An aspartate sat in a loop at the heart of this site, between a hydrophobic helical surface and a stretch carrying proline and histidine. It belonged to our target, an ArsR family transcriptional regulator from Anaerolineales, and the binder facing it was an antibody Fv. Every structure here was predicted, and every effect on binding was computed from those models rather than measured.

The target sequence: MTQIQNEYTTSAVVFQLLAHPYRLQILDELRRGDACVCHLQAVLGRTQAYVSQQLRILREADVVIDEKDGLNVYYRIVNPHILQLMEVLMGQAKPSRSVPACPCPRCTEEEVCCN

The starting Fv: VH: QVQLVQSGAEVKKPGSSVKVSCKASGYNITSKMTHWVRQAPGQGLEWIGYIYPYFNAIEYNQKFKDKATITADESTNTAYMELSSLRSEDTAVYYCARGFFGMHYWGQGTLVTVSS VL: DIQMTQSPSTLSASVGDRVTITCSASSSLITIHWYQQKPGKAPKLLIYTTTNLHSGVPARFSGSGSGTEFTLTISSLQPDDFATYYCHQDDSSPFTFGQGTKVEVK

Numbering ran sequentially along each chain, with no antibody scheme. I'll mark binder residues VH or VL, so a residue with neither label is the target's.

At the outset, that aspartate, Asp62, formed a salt bridge with VH Lys32 and a hydrogen bond with the backbone of VH Phe100. The rings of VH Tyr52, VH Phe55 and VH Phe100 covered the helix around Val13, while VL lay along the stretch from Arg76 to Gln84. Each step was made on the best design so far, which I'll call the reference, and compared with it.

Step one put arginine in place of VH Lys32 and glutamine in place of VH Phe100, and predicted binding was sharply reduced. The lysine had touched Glu60 as well as Asp62, and the phenylalanine had rested against Thr10, Val13, Val14, Leu17 and Ala61. The variant could not be placed reliably on the target, so there were no new contacts to show which substitution did the harm.

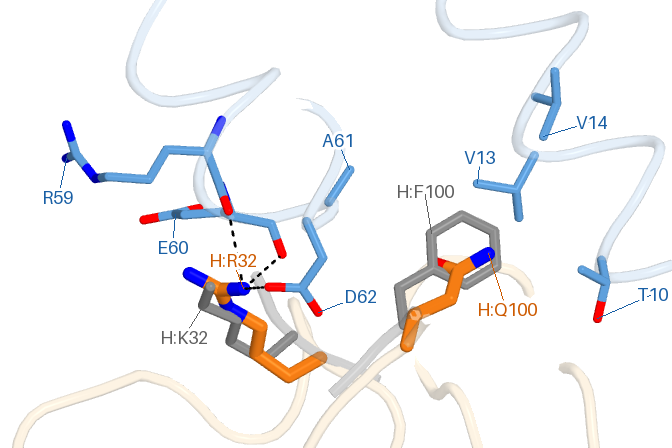
Glutamine in place of VH Phe100 and arginine in place of VH Lys32, with old side chains gray, new ones orange, and target residues including Val13, Glu60 and Asp62 blue. In every panel, a dashed line is a polar contact in that particular model; the text follows the consensus of the predictions, so the two can differ.

In step two, histidine in place of VH Gly99 and valine in place of VL Thr31 gave a large predicted loss. The glycine had grazed Asp62, and the threonine had leaned on Pro80. No dependable binding geometry emerged. Valine is close to threonine in shape, whereas histidine adds a ring where there was no side chain, so crowding in the VH loop was one plausible cause.

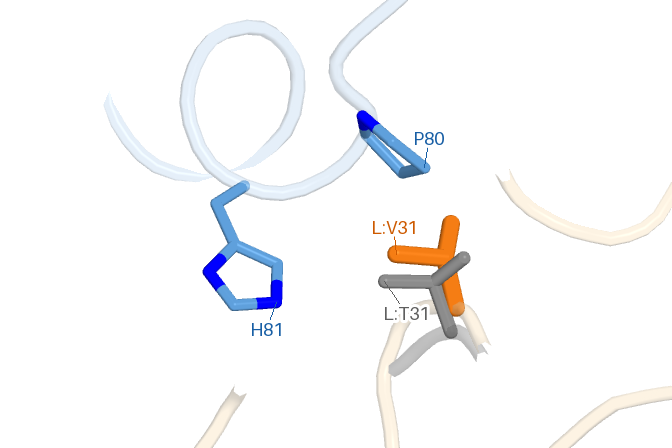
Valine in place of VL Thr31, overlaid on the reference pose beside Pro80 and His81.

Step three, with aspartate in place of VL Asn52 and tyrosine in place of VL Asp91, underperformed badly in silico. The asparagine had hydrogen-bonded to Arg76 and touched Val78, while the original aspartate had hydrogen-bonded to His81. You might expect a new negative charge to suit Arg76, but the modelled complex was too uncertain to show that, or to show whether tyrosine fitted beside His81.

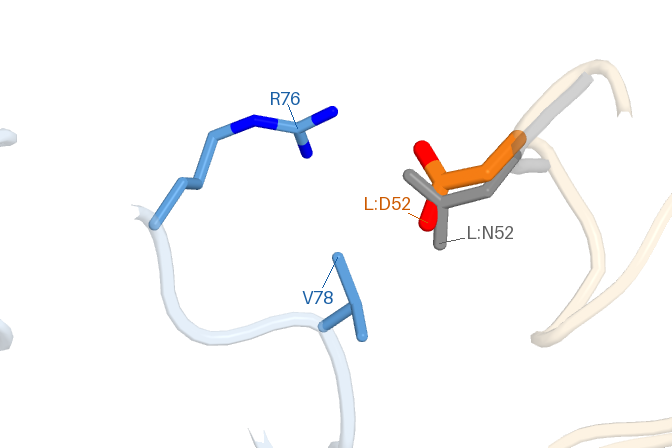
Aspartate in place of VL Asn52, overlaid on the reference pose with Arg76 and Val78.

Step four brought aspartate in place of VH Asn56 and leucine in place of VH Ile58, and predicted binding was essentially unchanged. Both sat in the second VH loop, by the target's amino terminus. Isoleucine had packed against Gln3 and Gln5, which leucine only brushed, and the aspartate stayed as peripheral as the asparagine. VH Glu59 also slipped off Glu7, so these edge contacts seemed to count for little.

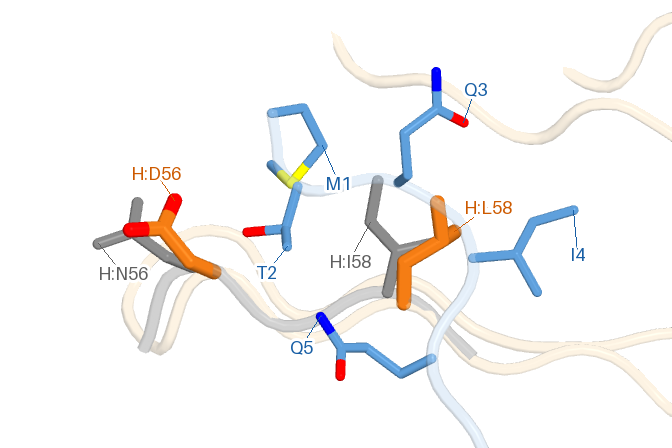
Leucine in place of VH Ile58 and aspartate in place of VH Asn56, alongside Met1 through Gln5.

With valine in place of VH Ile58 and threonine in place of VH Phe100, step five left predicted affinity about level. Threonine only skimmed Thr10 and Val13, giving up the ring's broad coverage, and VH Lys32 let go of Glu60 and Asp62. Meanwhile, the valine kept Gln3 and made a backbone hydrogen bond with Asn6, VH Met33 settled against Thr9 and Thr10, and VH Tyr50 reached Thr9. Those gains may have offset the losses.

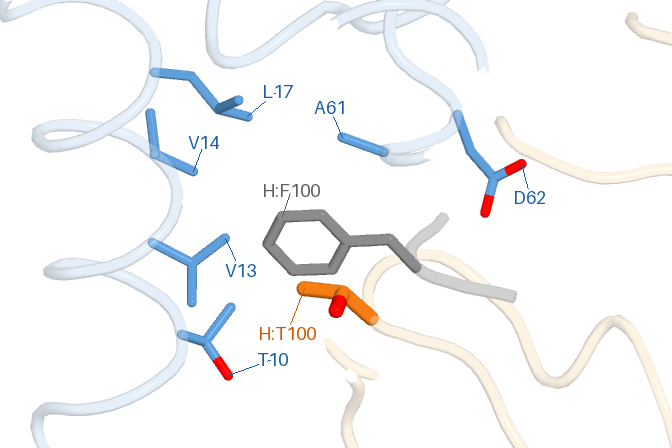
Threonine in place of VH Phe100, facing Thr10, Val13, Val14, Leu17, Ala61 and Asp62.

Step six placed asparagine in place of VH Ala57 and tyrosine in place of VH His104, and was predicted to destabilize the complex severely. The alanine had made glancing contact with Thr9 and Val13, and the histidine with Asp62. Both replacements were larger and may have lacked room, though without a trustworthy model of the complex that remained a guess.

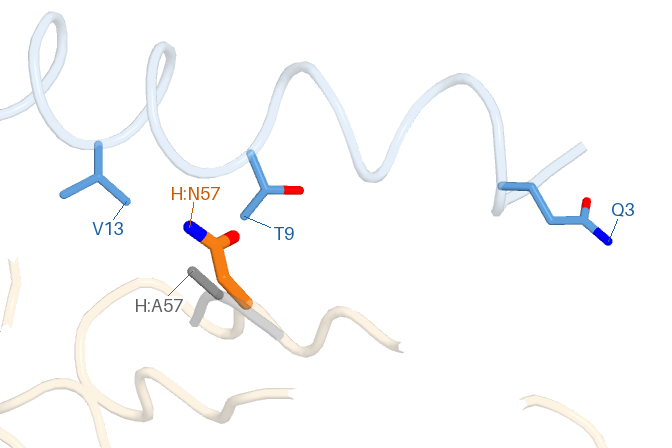
Asparagine in place of VH Ala57, near Gln3, Thr9 and Val13.

Threonine in place of VH Asn56 and serine in place of VH Ile58 made up step seven, which brought no clear predicted gain or loss. The threonine hovered by Thr2 and Ile4, and the serine exchanged isoleucine's packing for light touches along the same terminal segment. Apparently this edge did not require a hydrophobic side chain.

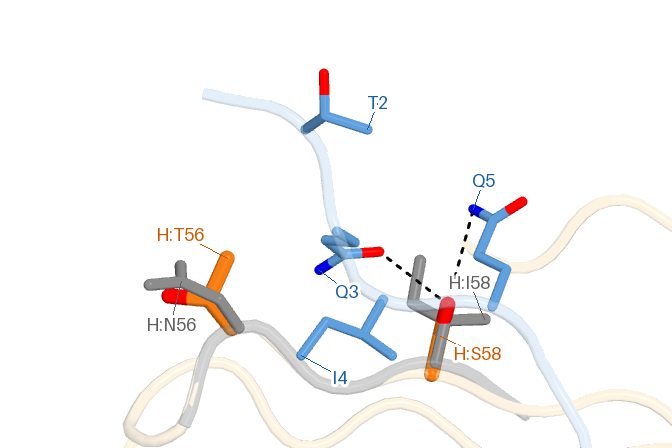
Serine in place of VH Ile58 and threonine in place of VH Asn56, beside Thr2 through Gln5.

Step eight combined alanine in place of VH Ser31 with aspartate in place of VH Asn56, and it roughly matched the reference in silico. Removing the serine hydroxyl cost a hydrogen bond to Glu60. The aspartate's backbone found one with Gln3, and VL Ser93 came against Glu7. Either the lost bond was minor or the new contacts made up for it.

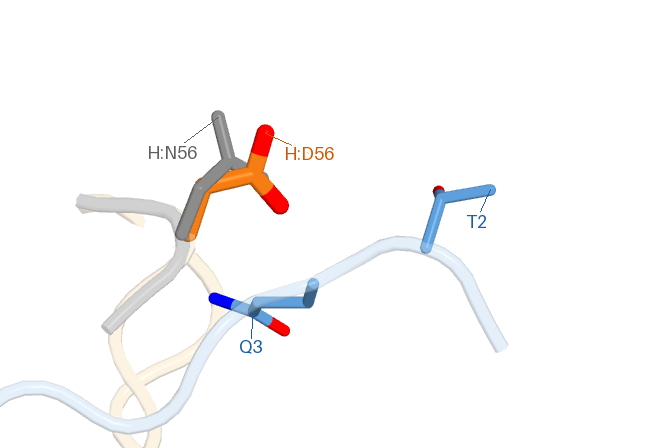
Aspartate in place of VH Asn56, next to Thr2 and Gln3.

For step nine, aspartate in place of VH Asn56 came with glutamine in place of VH Ile58, and predicted binding hardly moved. The aspartate had no lasting partner, and the glutamine only grazed Gln3 and Thr9. VH Tyr60 and VH Lys65 picked up Ile4, while VH Glu59 lost its packing against Thr9. The starting design was still the reference.

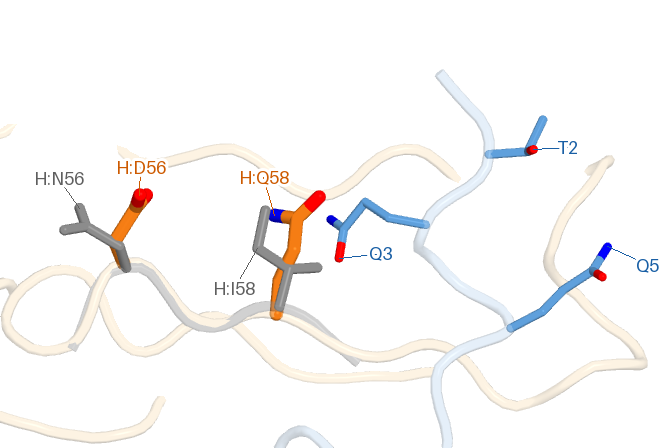
Glutamine in place of VH Ile58 and aspartate in place of VH Asn56, with Thr2, Gln3 and Gln5.

Step eleven put threonine in place of VH Lys32 and arginine in place of VH Tyr54, and is best followed by way of step ten, so take that first. Step ten put serine in place of VH Ile58 and histidine in place of VH Gly99, and predicted affinity was far lower. No reliable complex showed what became of the isoleucine's contacts with Gln3 and Gln5. Since that serine had been tolerated in step seven, suspicion fell on the histidine. The loop beside Asp62 probably needed glycine's small size or backbone freedom.

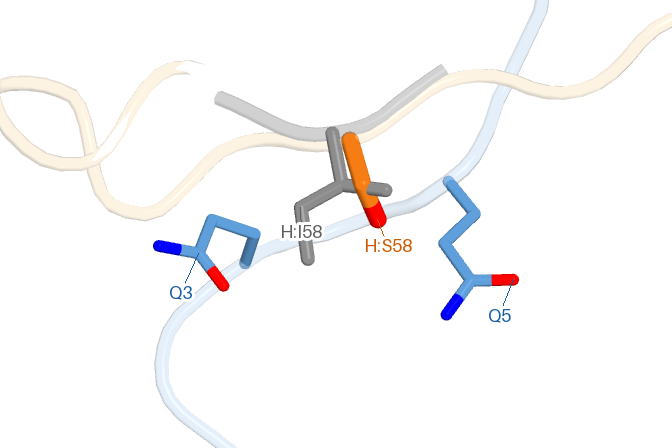
Serine in place of VH Ile58, overlaid on the reference pose by Gln3 and Gln5.

In step eleven, with threonine in place of VH Lys32 and arginine in place of VH Tyr54, predicted binding was improved. The short threonine gave up the lysine's salt bridge to Asp62 and only just reached Glu60, and VH Glu59 drew away from Asn6 and Glu7. But where the tyrosine had merely brushed Ile57, the arginine formed a salt bridge with Glu60. In effect, a positive charge had moved from the first VH loop to the second, where it may have met the acidic surface more favorably. Both substitutions were carried forward in the new reference.

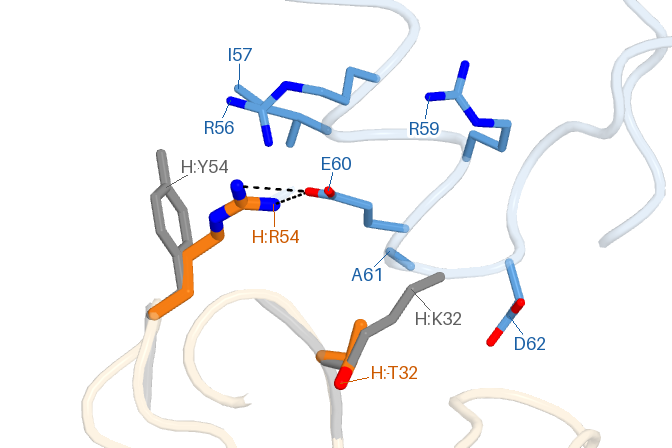
Threonine in place of VH Lys32 and arginine in place of VH Tyr54, around Ile57, Glu60 and Asp62.

Step twelve tried leucine in place of VH Phe101 and leucine in place of VL Ile30, with little change in predicted affinity. The phenylalanine had lain against Asn79 and His81; its replacement touched Asn79 and Asp62 and bonded to the latter through its backbone. The VL leucine kept Pro80, His81 and Gln84. VH Phe100 gained packing against Asp62 as VH His104 lost it, and VL Thr49 released Val78 and Pro80. Similar hydrophobic bulk seemed to serve about as well, and the reference stood.

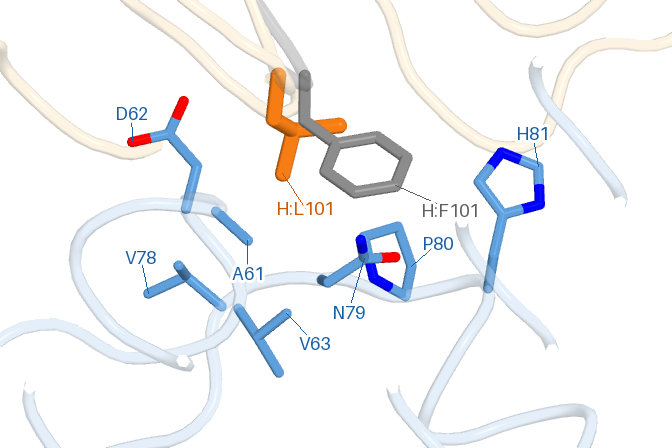
Leucine in place of VH Phe101, among target residues including Asp62, Asn79 and His81.

Step thirteen, with alanine in place of VH Met33 and leucine in place of VH Ile58, outperformed the reference in silico. Neither methionine nor alanine held a steady target contact, and leucine touched the terminal segment more lightly than isoleucine had, so direct contacts did not explain it. Elsewhere, VH Thr32 gained a hydrogen bond to the Glu60 backbone, and VH Phe101 reached Val14 and made a backbone hydrogen bond to Asp62, although VH Tyr50 lost its bond to the Thr10 backbone. Perhaps the smaller alanine let neighboring loops settle, but it was never tested alone. This design became the reference.

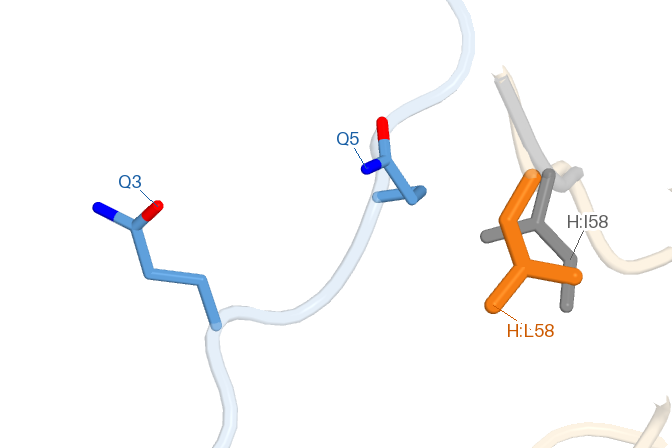
Leucine in place of VH Ile58, beside Gln3 and Gln5.

Alanine in place of VH Phe101 and histidine in place of VL Ser93, in step fourteen, were predicted to destabilize the complex greatly. The ring had spanned Val14, Asp62 and Asn79, whereas the serine had scarcely met Glu7. The variant found no convincing fit. A methyl group might have left a gap that leucine could fill, though the histidine could also have contributed.

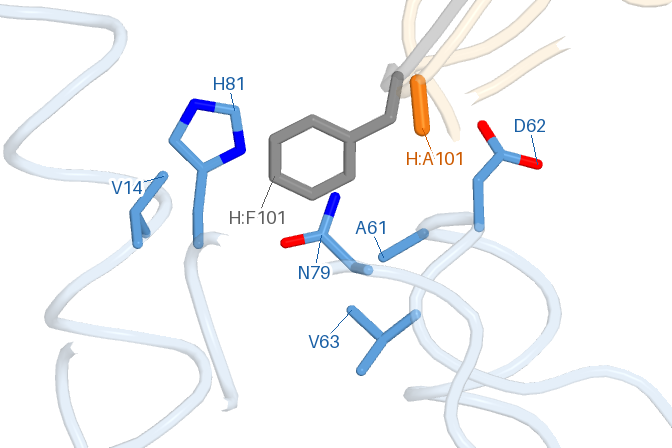
Alanine in place of VH Phe101, overlaid on the reference pose near Val14, Asp62 and Asn79.

Step fifteen introduced lysine in place of VH Ser31 and arginine in place of VH Gly99, for a steep predicted loss. The old residues had lightly touched Glu60 and Asp62, respectively, so positive charges might sound attractive. Yet no credible arrangement of the complex resulted, which again fitted the idea that the glycine's position had little room to spare.

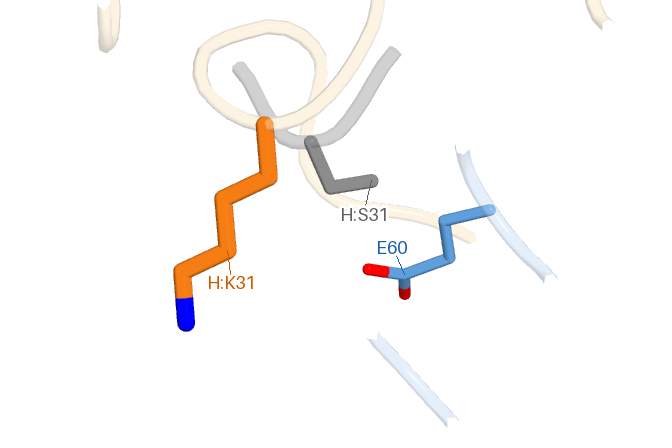
Lysine in place of VH Ser31, overlaid on the reference pose next to Glu60.

In step sixteen, with arginine in place of VH Ser31 and leucine in place of VL Ile32, predicted binding was greatly reduced. Unlike the serine, the arginine packed against Glu60 and formed a salt bridge, but it also approached the positive charge of Arg56. Repulsion may have outweighed the bridge. Alternatively, the VL substitution, which had no steady target contact before or after, may have disturbed its own loop.

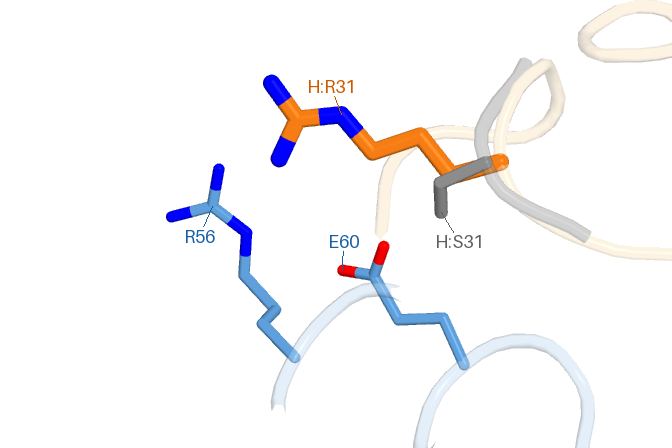
Arginine in place of VH Ser31, with Arg56 and Glu60.

The best design overall was therefore the one from step thirteen, with predicted binding far better than the start's. It carried threonine in place of VH Lys32, alanine in place of VH Met33, arginine in place of VH Tyr54 and leucine in place of VH Ile58.

The final Fv: VH: QVQLVQSGAEVKKPGSSVKVSCKASGYNITSTATHWVRQAPGQGLEWIGYIYPRFNALEYNQKFKDKATITADESTNTAYMELSSLRSEDTAVYYCARGFFGMHYWGQGTLVTVSS VL: DIQMTQSPSTLSASVGDRVTITCSASSSLITIHWYQQKPGKAPKLLIYTTTNLHSGVPARFSGSGSGTEFTLTISSLQPDDFATYYCHQDDSSPFTFGQGTKVEVK

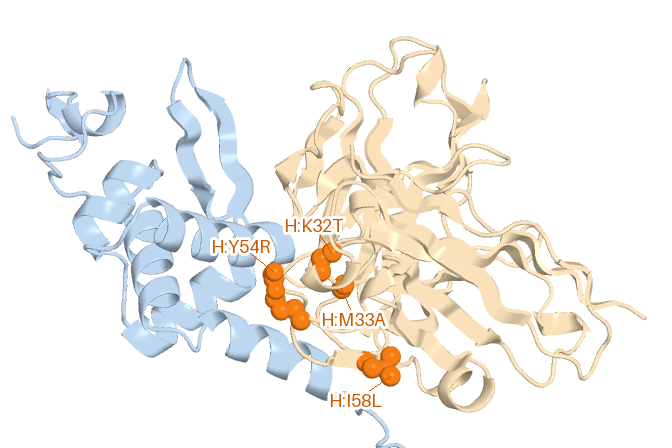
The whole final complex, with the target pale blue, the binder pale orange, and side chains that differ from the start as orange spheres.

So what did this target want? The predictions favored hydrophobic cover over Val13, Val14 and Leu17, supplied by VH Tyr52, VH Phe55, VH Phe100 and VH Phe101, although threonine at VH 100 and leucine at VH 101 were each tolerated in one pairing. At the acidic patch, they favored arginine at VH 54 and a short polar residue at VH 32 for Glu60, with a small residue at VH 33 and the third VH loop's backbone bonded to Asp62. Around that core, VH Tyr50 and VH Glu59 hydrogen-bonded to Thr10, VL Thr49 to the Val78 backbone and VL Asp91 to His81, while VL Ile30 covered Pro80. VH 56 and VH 58 accepted varied side chains.

The predictions argued most consistently against bulk in place of VH Gly99. With less certainty, because substitutions came in pairs, they also disfavored long positive side chains at VH 31, alanine at VH 101, larger residues at VH 57 and VH 104 together, and replacing both VL Asn52 and VL Asp91.